A nanobody against an RNA 2',3'-cyclic phosphodiesterase

A phenylalanine on one strand of this Paenibacillus RNA 2',3'-cyclic phosphodiesterase marked the binding site, with a tryptophan nearby and two arginine-bearing loops alongside. All structures and binding outcomes here came from computational prediction, and none was measured.

Target: MSVEEEKWRLFVAVALPESVKNQLHAWCLERRKDWKFRKWVHPADYHITLQFLGDTPVTRVQALLDGLREAAAEARPFRLEAAGIGAFGRPDQPRVLWCGVDGDVDALRHLHSRVIAVNARLGYVPEERPYAPHITLARKFSEGEKLRDPLANKGLSFGDWTNDTIMLYRTRVTVSPMYEVVGIVSMRK

Starting nanobody: QVQLVESGGGLVQAGGSLRLSCAASGFTLSTDVVWWYRQAPGKEREWVAAIDGRDGGTWYADSVKGRFTISRDNAKNTVYLQMNSLKPEDTAVYYCNVIQESDDGLLFAYWGQGTQVTVSA

Predicted structure:
Amino acid sequence: MSVEEEKWRLFVAVALPESVKNQLHAWCLERRKDWKFRKWVHPADYHITLQFLGDTPVTRVQALLDGLREAAAEARPFRLEAAGIGAFGRPDQPRVLWCGVDGDVDALRHLHSRVIAVNARLGYVPEERPYAPHITLARKFSEGEKLRDPLANKGLSFGDWTNDTIMLYRTRVTVSPMYEVVGIVSMRK
Amino acid sequence: QVQLVESGGGLVQAGGSLRLSCAASGFTLSTDVVWWYRQAPGKEREWVAAIDGRDGGTWYADSVKGRFTISRDNAKNTVYLQMNSLKPEDTAVYYCNVIQESDDGLLFAYWGQGTQVTVSA
Repeated sequence: MSVEEEKWRLFVAVALPESVKNQLHAWCLERRKDWKFRKWVHPADYHITLQFLGDTPVTRVQALLDGLREAAAEARPFRLEAAGIGAFGRPDQPRVLWCGVDGDVDALRHLHSRVIAVNARLGYVPEERPYAPHITLARKFSEGEKLRDPLANKGLSFGDWTNDTIMLYRTRVTVSPMYEVVGIVSMRK
Repeated sequence: QVQLVESGGGLVQAGGSLRLSCAASGFTLSTDVVWWYRQAPGKEREWVAAIDGRDGGTWYADSVKGRFTISRDNAKNTVYLQMNSLKPEDTAVYYCNVIQESDDGLLFAYWGQGTQVTVSA
């Protein structure tokens, strides 16, 4: 008879500062009046995903954090900016509304590659498709509705910051906000 | 290996026409939404047209409606942008783009290298 092992749904991410989350949230509250997405992300849950890990035995969490410390030790803090609005899916009925990421995107891509590499040693299969950093704001535009100006490029900025951490989050699908911090790993210098 | 390659740009006088091509290798465009974007010097990249590979639905930015037509040839795994009645303000590097989503909600973006369109007065 097997004993069920406790598992958490985990992902690795870059966090946003409260000021950027507040600016994004205020903008979303205004768009919510006209843009009929079925699911708007809670502002505490805004983030930039680096890697989705899925259902992971809780006993592996320490090894994941050790790997993330290794990735962080080889990185320096870098500037990011939450800027631009886009959508994935049909232009007038998108599946995802997102905010773009500017600043030192090359440093972010290098961090992503290092995270993928350290987790590959733990058996997580690397994604080969070109990573597109983004901040998800809303999902699933309502059927029977149309987004009026789906891809107006507004040149909007929601602020910039220096990123110096890597986050390990747990997804709690029945709770809002749904992402719980499991660990924070800091870059030195 | 997945690639998008744009071609068909060039120099044309105002009122003229060009046809751009976006050829894909390493994946099939018939299931994706394919976008054309453009970027003029000193300006932000802006969307121009899109086609849904599954049902052939098309969308156009207001600045190009009635002048540009997006189409596809599934046998050649290629999307086209027919640009008629070109204006100097259409001068830009034109890019095609596909975004894909994983089952877990990650996004992946493929961009071509771009093709220059220059419209002289």

Numbering runs sequentially along each chain, without an antibody scheme. Substitutions were always in the binder, and each mutant was built on and compared with the current lead.

The first mutant combined I99→Y, F108→N and A109→L in CDR3. I99 had touched target F88, F108 lay against target E127, R129 and P130, and A109 made a backbone hydrogen bond with P130. The prediction was a large setback. No reliable pose emerged, though asparagine probably covered that loop poorly.

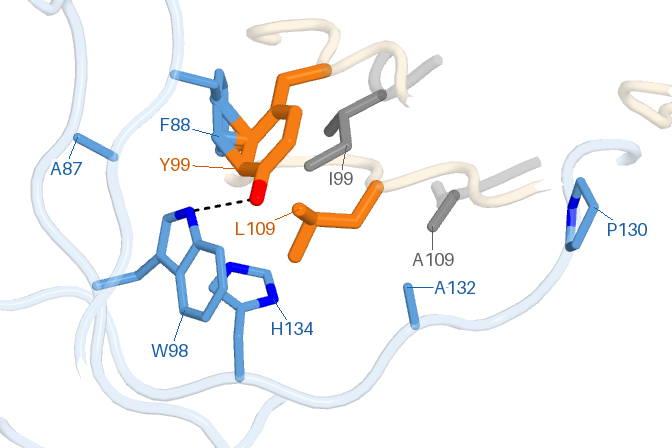
A109→L and I99→Y near target F88 and P130, with old side chains gray, new ones orange and target residues blue. Dashes in these pictures mark polar contacts in a single prediction; the text counts only contacts that most of the models share.

Next came D55→E, I99→F, D104→S and L107→P. D55 and D104 had formed salt bridges with target R90 and R9, I99 touched F88, and L107 met target F88, W98 and H134 while bonding to A132's backbone. The modelled grip was far looser, with no dependable pose. Proline lacks an amide hydrogen, which may have broken that backbone pairing.

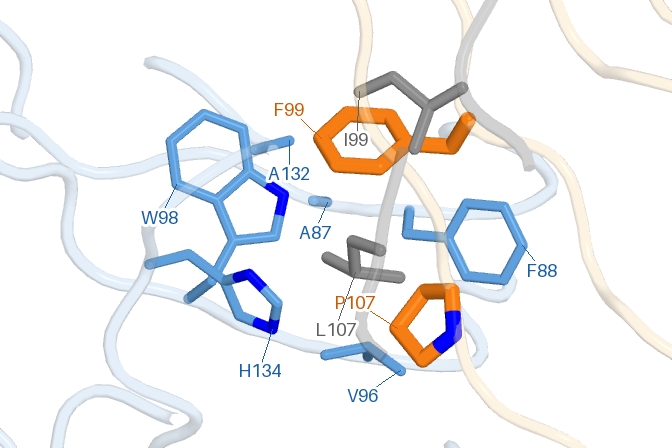
L107→P and I99→F near target F88, W98 and A132.

W35→L, D55→S, S102→R and Y110→R followed. W35 had rested on target P91, D55 paired with R90, S102 grazed R129, and Y110 covered R129 and P130. Predicted affinity was greatly reduced, and the pose was uncertain. The added arginines may have been repelled by target R129.

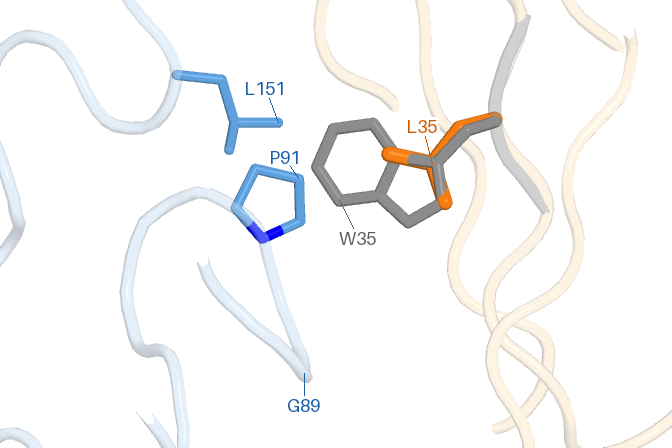
W35→L near target P91 and L151, overlaid on the earlier pose.

L106→M and F108→Y altered CDR3, where L106 had touched target T49 and F108 the target's E127–P130 stretch. Binding was expected to be stronger, and this became the current lead. Both residues kept their partners and added target Y131, so slightly longer side chains apparently filled the surface better.

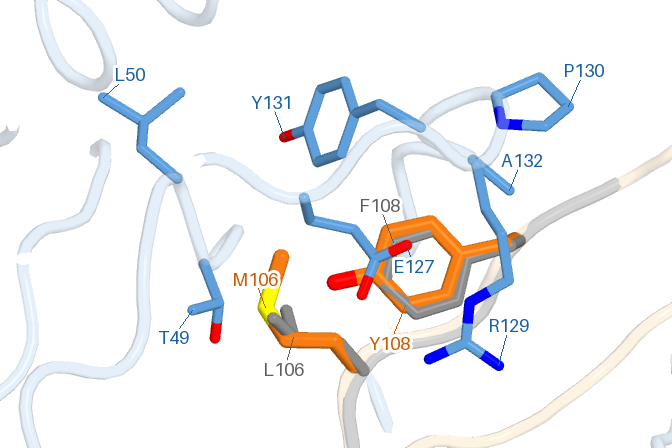
L106→M and F108→Y near target T49, P130 and Y131.

Another mutant carried W59→K, D104→L and Y110→L. W59, in CDR2, had spanned target R90, P91 and D92, hydrogen bonding to D92; D104 touched target F52, and Y110 covered R129 and P130. Computed affinity decreased sharply, with no trustworthy pose. Losing two broad aromatic faces was a plausible cause.

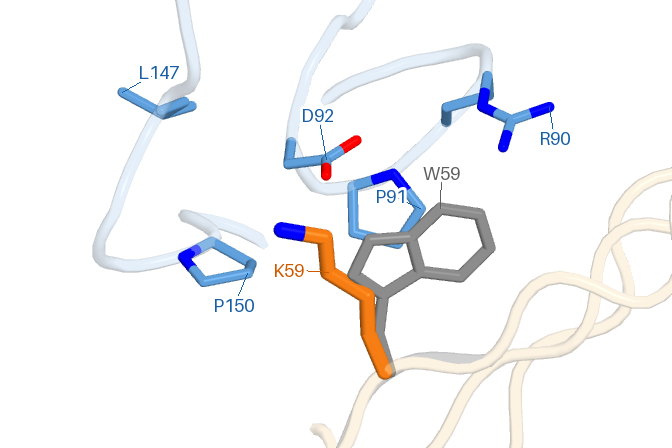
W59→K near target R90, P91 and D92, overlaid on the earlier pose.

D104→G, M106→L, Y108→F and A109→G changed residues touching target F52, T49, the E127–Y131 stretch and P130's backbone, respectively. The prediction was a setback. G104 only brushed F52, but L106 added target Q51 and F52, and the P130 bond survived. Contacts did not explain the decline; two new glycines may have loosened CDR3.

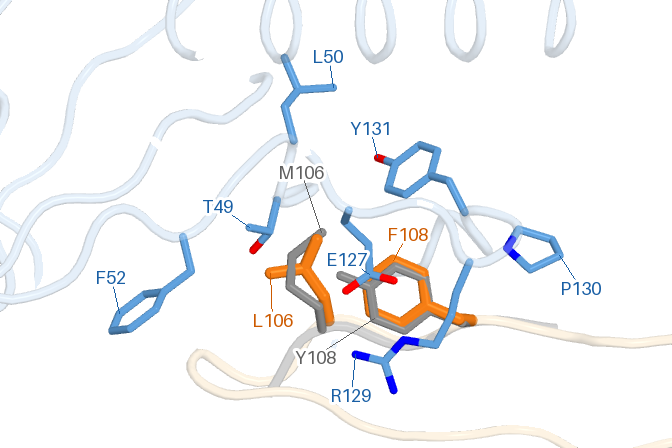
Y108→F and M106→L near target T49, F52 and Y131.

Then came D52→Q, L107→D and Y108→E. Binder D52 had paired with target R90, L107 met F88, H134 and A132, and Y108 covered E127–Y131. The predicted grip was much looser, and no pose was convincing. Carboxylates probably suited neither the hydrophobic surface at target F88 nor the vicinity of acidic E127.

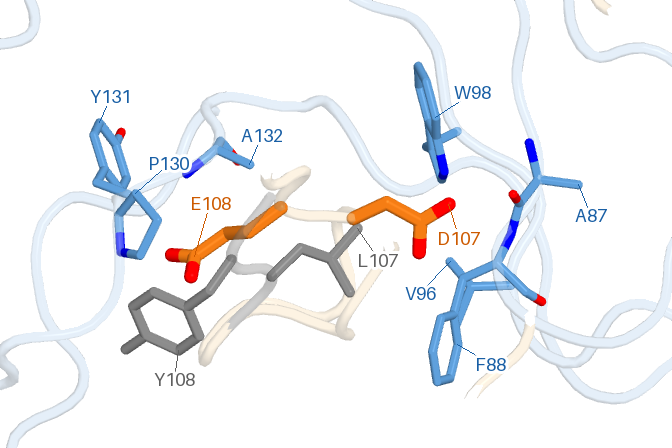
L107→D and Y108→E near target F88 and P130, overlaid on the earlier pose.

W59→K was also combined with Q100→S and Y108→I. W59 had covered target R90–D92, Q100 hydrogen bonded to R129, and Y108 lay along E127–Y131. Modelled affinity was greatly reduced, with no settled pose. Again, two flat rings had left the target's loops, a likely cost.

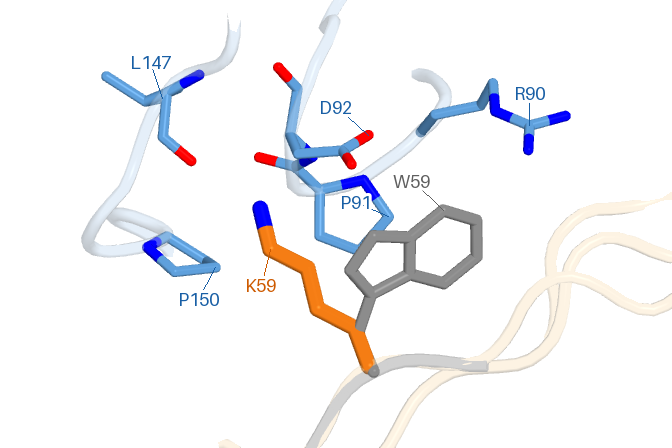
W59→K beside target R90–D92, overlaid on the earlier pose.

W59→V, A109→S and Y110→Q replaced residues contacting target R90–D92, P130's backbone, and R129 with P130, respectively. Binding was expected to be far weaker. V59 missed R90 and Q110 missed R129, while the binder's D52 salt bridge and Q100 hydrogen bond disappeared. The smaller side chains apparently could not cover the arginines.

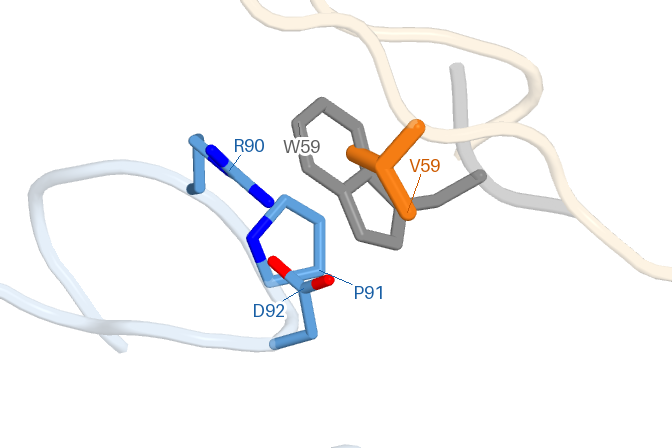
W59→V near target R90, P91 and D92.

D104→H, G105→Q, L107→P and Y110→R all fell in CDR3. D104 had touched target F52, G105 grazed H134 and R139, L107 met F88, H134 and A132, and Y110 covered R129 and P130. Predicted affinity decreased steeply, without a credible pose. Proline's backbone and the added positive charge were again suspects.

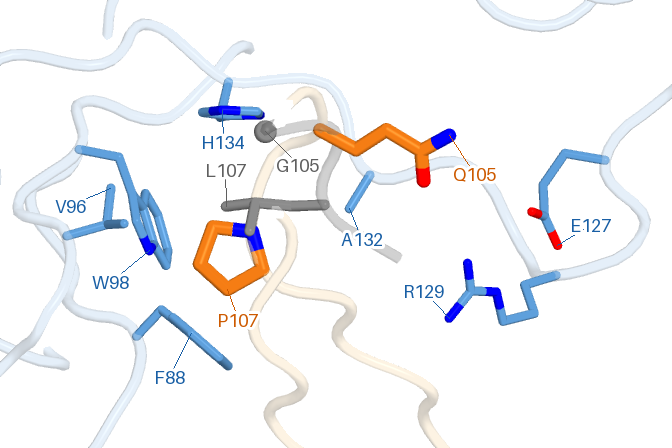
L107→P and G105→Q near target A132 and H134, overlaid on the earlier pose.

R54→F, W59→R, I99→T and L107→M came next. R54 had no steady partner, W59 covered target R90–D92, and I99 and L107 both touched F88. The prediction was a major setback, with the pose unresolved. Arginine facing target R90 and polar threonine facing F88 may both have contributed.

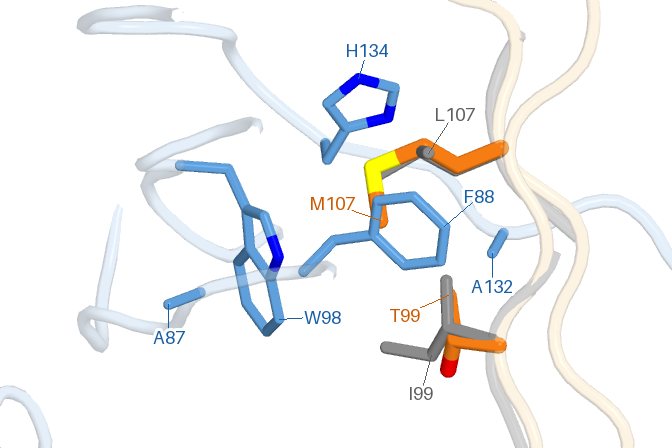
L107→M and I99→T near target F88, W98 and H134.

S30→G, I99→F, M106→L and Y108→F followed. S30 had no regular contact, I99 touched target F88, and M106 and Y108 shared Y131. The modelled grip was about as tight as before, and the current lead stayed. F99 added target W98 while L106 and F108 lost Y131, so gain and loss perhaps cancelled.

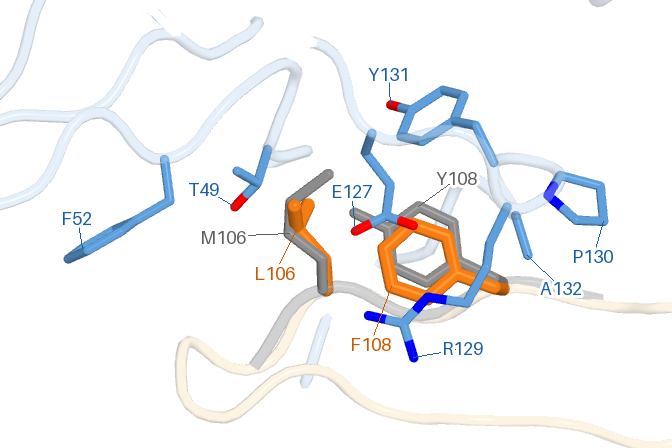
Y108→F and M106→L near target T49, P130 and Y131.

D52→S, G105→P and A109→G replaced the partner of target R90, a glycine grazing H134 and R139, and the backbone partner of P130. Computed affinity was greatly reduced. P105 gained a backbone bond to H134 and G109 kept its own, but S52 touched nothing consistently. Leaving R90 less engaged may have mattered.

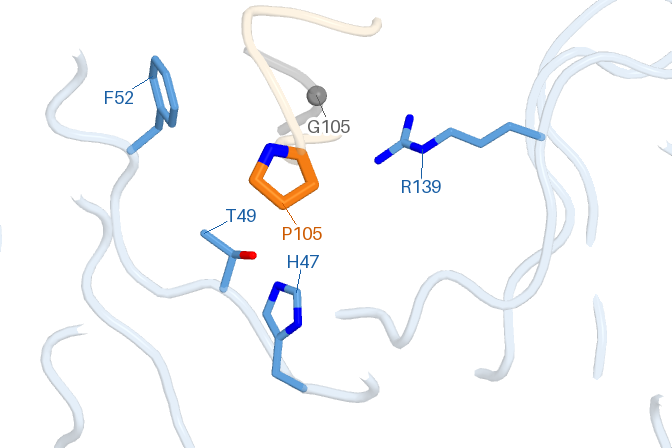
G105→P near target T49, F52 and R139.

V33→Y, Y108→H and A109→E came together. V33, in CDR1, had skimmed target G89–P91, Y108 covered E127–Y131, and A109 bonded to P130. Binding was expected to be much weaker. Y33 pressed on G89 and R90, and H108 took up a bond to P130, but position 109 lost its backbone bond and both R90 salt bridges vanished. Tyrosine possibly crowded that arginine.

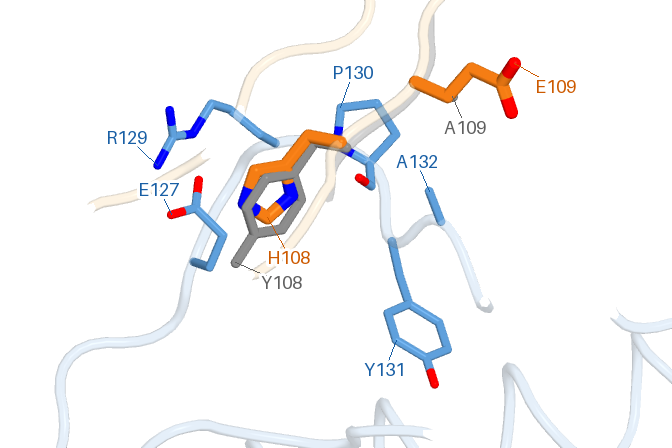
Y108→H and A109→E near target R129, P130 and A132.

Another mutant joined R54→G, I99→W, E101→M and D103→G. R54 and D103 had no steady partners; I99 and E101 touched target F88, and E101 paired with R139. Predicted affinity increased, making this the current lead. W99 reached F88 and W98, and M101 reached F88 and V96. Broader hydrophobic packing seemingly outweighed the lost salt bridge and W59's lost hydrogen bond.

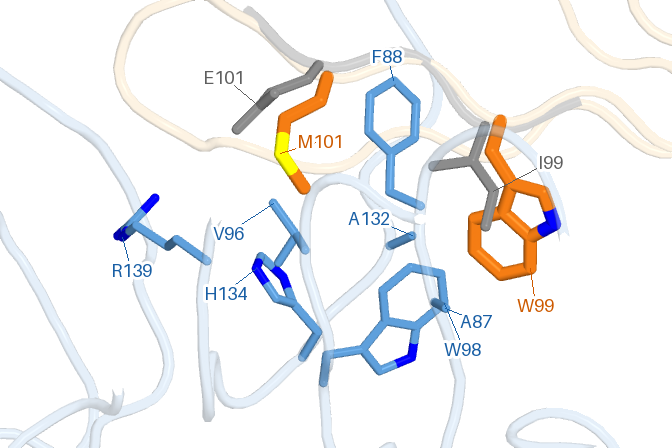
E101→M and I99→W near target F88, V96 and W98.

V33→I, M101→F, A109→L and Y110→N were then tried. V33 had grazed target G89 and R90, M101 touched F88 and V96, A109 bonded to P130, and Y110 covered R129 and P130. The prediction was a large setback. I33 and F101 gained contact and L109 kept its bond, but N110 lost R129, perhaps the decisive cost.

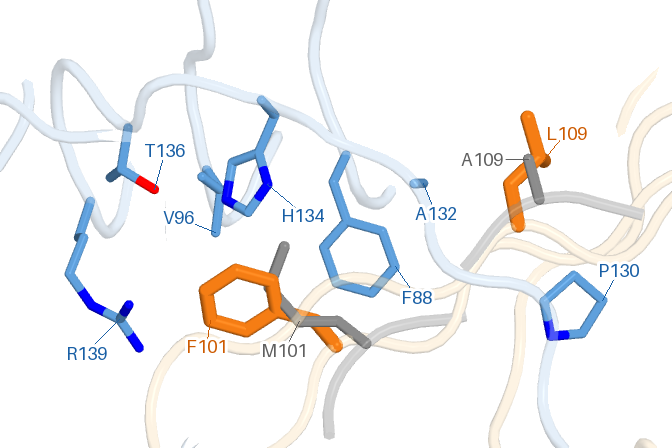
M101→F and A109→L near target F88, V96 and P130.

L29→I, D52→H and D104→G followed. L29 had no steady contact, D52 paired with target R90, and D104 touched target F52. The predicted grip was tighter, and this became the current lead. H52 packed against R90, G104 only brushed F52, W59 regained its bond to D92, and framework W47 met target L151. Ring packing may have replaced the salt bridge, though no substitution was tested alone.

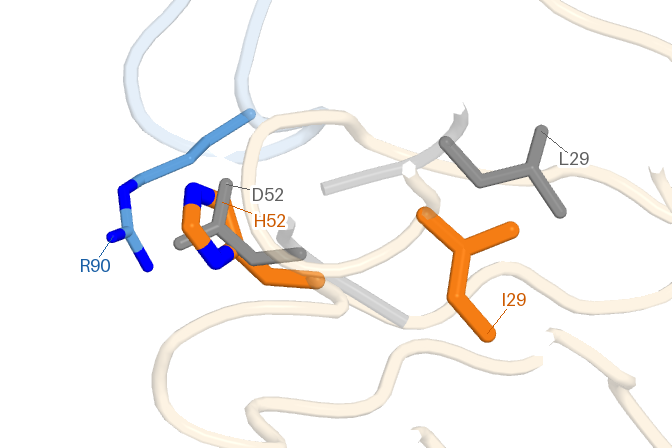
D52→H and L29→I, with target R90.

G104→S, L107→V, Y108→F and Y110→F altered CDR3 again. G104 had brushed target F52, L107 met W98, H134 and A132, and the tyrosines covered E127–P130. Modelled affinity was greatly reduced. V107 touched F88 and H134 but lost W98 and the A132 backbone bond, and F108 lost P130. Shorter, β-branched valine may have shifted the loop.

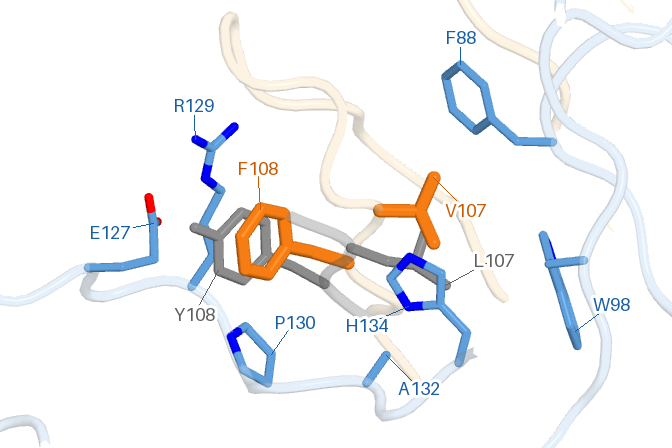
L107→V and Y108→F near target W98, P130 and A132.

The best design carried L29→I, D52→H, R54→G, I99→W, E101→M, D103→G, D104→G, L106→M and F108→Y. It was predicted to bind far better than the start, with a confidently modelled interface.

Final nanobody: QVQLVESGGGLVQAGGSLRLSCAASGFTISTDVVWWYRQAPGKEREWVAAIHGGDGGTWYADSVKGRFTISRDNAKNTVYLQMNSLKPEDTAVYYCNVWQMSGGGMLYAYWGQGTQVTVSA

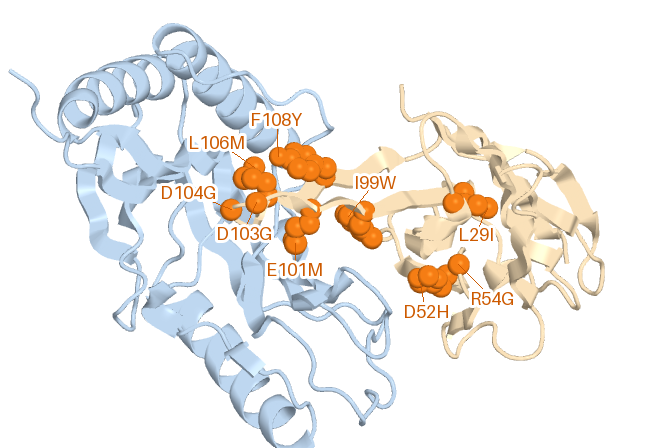
The final complex, target pale blue and binder pale orange, with side chains differing from the start as orange spheres.

Because substitutions came in groups, these preferences remained inferences. The predictions favored large hydrophobic side chains at binder positions 99 and 101, over target F88, V96 and W98, and methionine at 106, reaching T49 and Y131. They favored keeping L107 and A109, whose backbones paired with target A132 and P130, and tyrosines at 108 and 110 along the R129 loop. The target's R90–D92 loop was best served by binder W35 and W59, acidic D55, and histidine or aspartate at 52. The predictions disfavored mutants that put proline or charge at 107, stripped rings from 59, 108 or 110, or placed positive charge beside the target's arginines.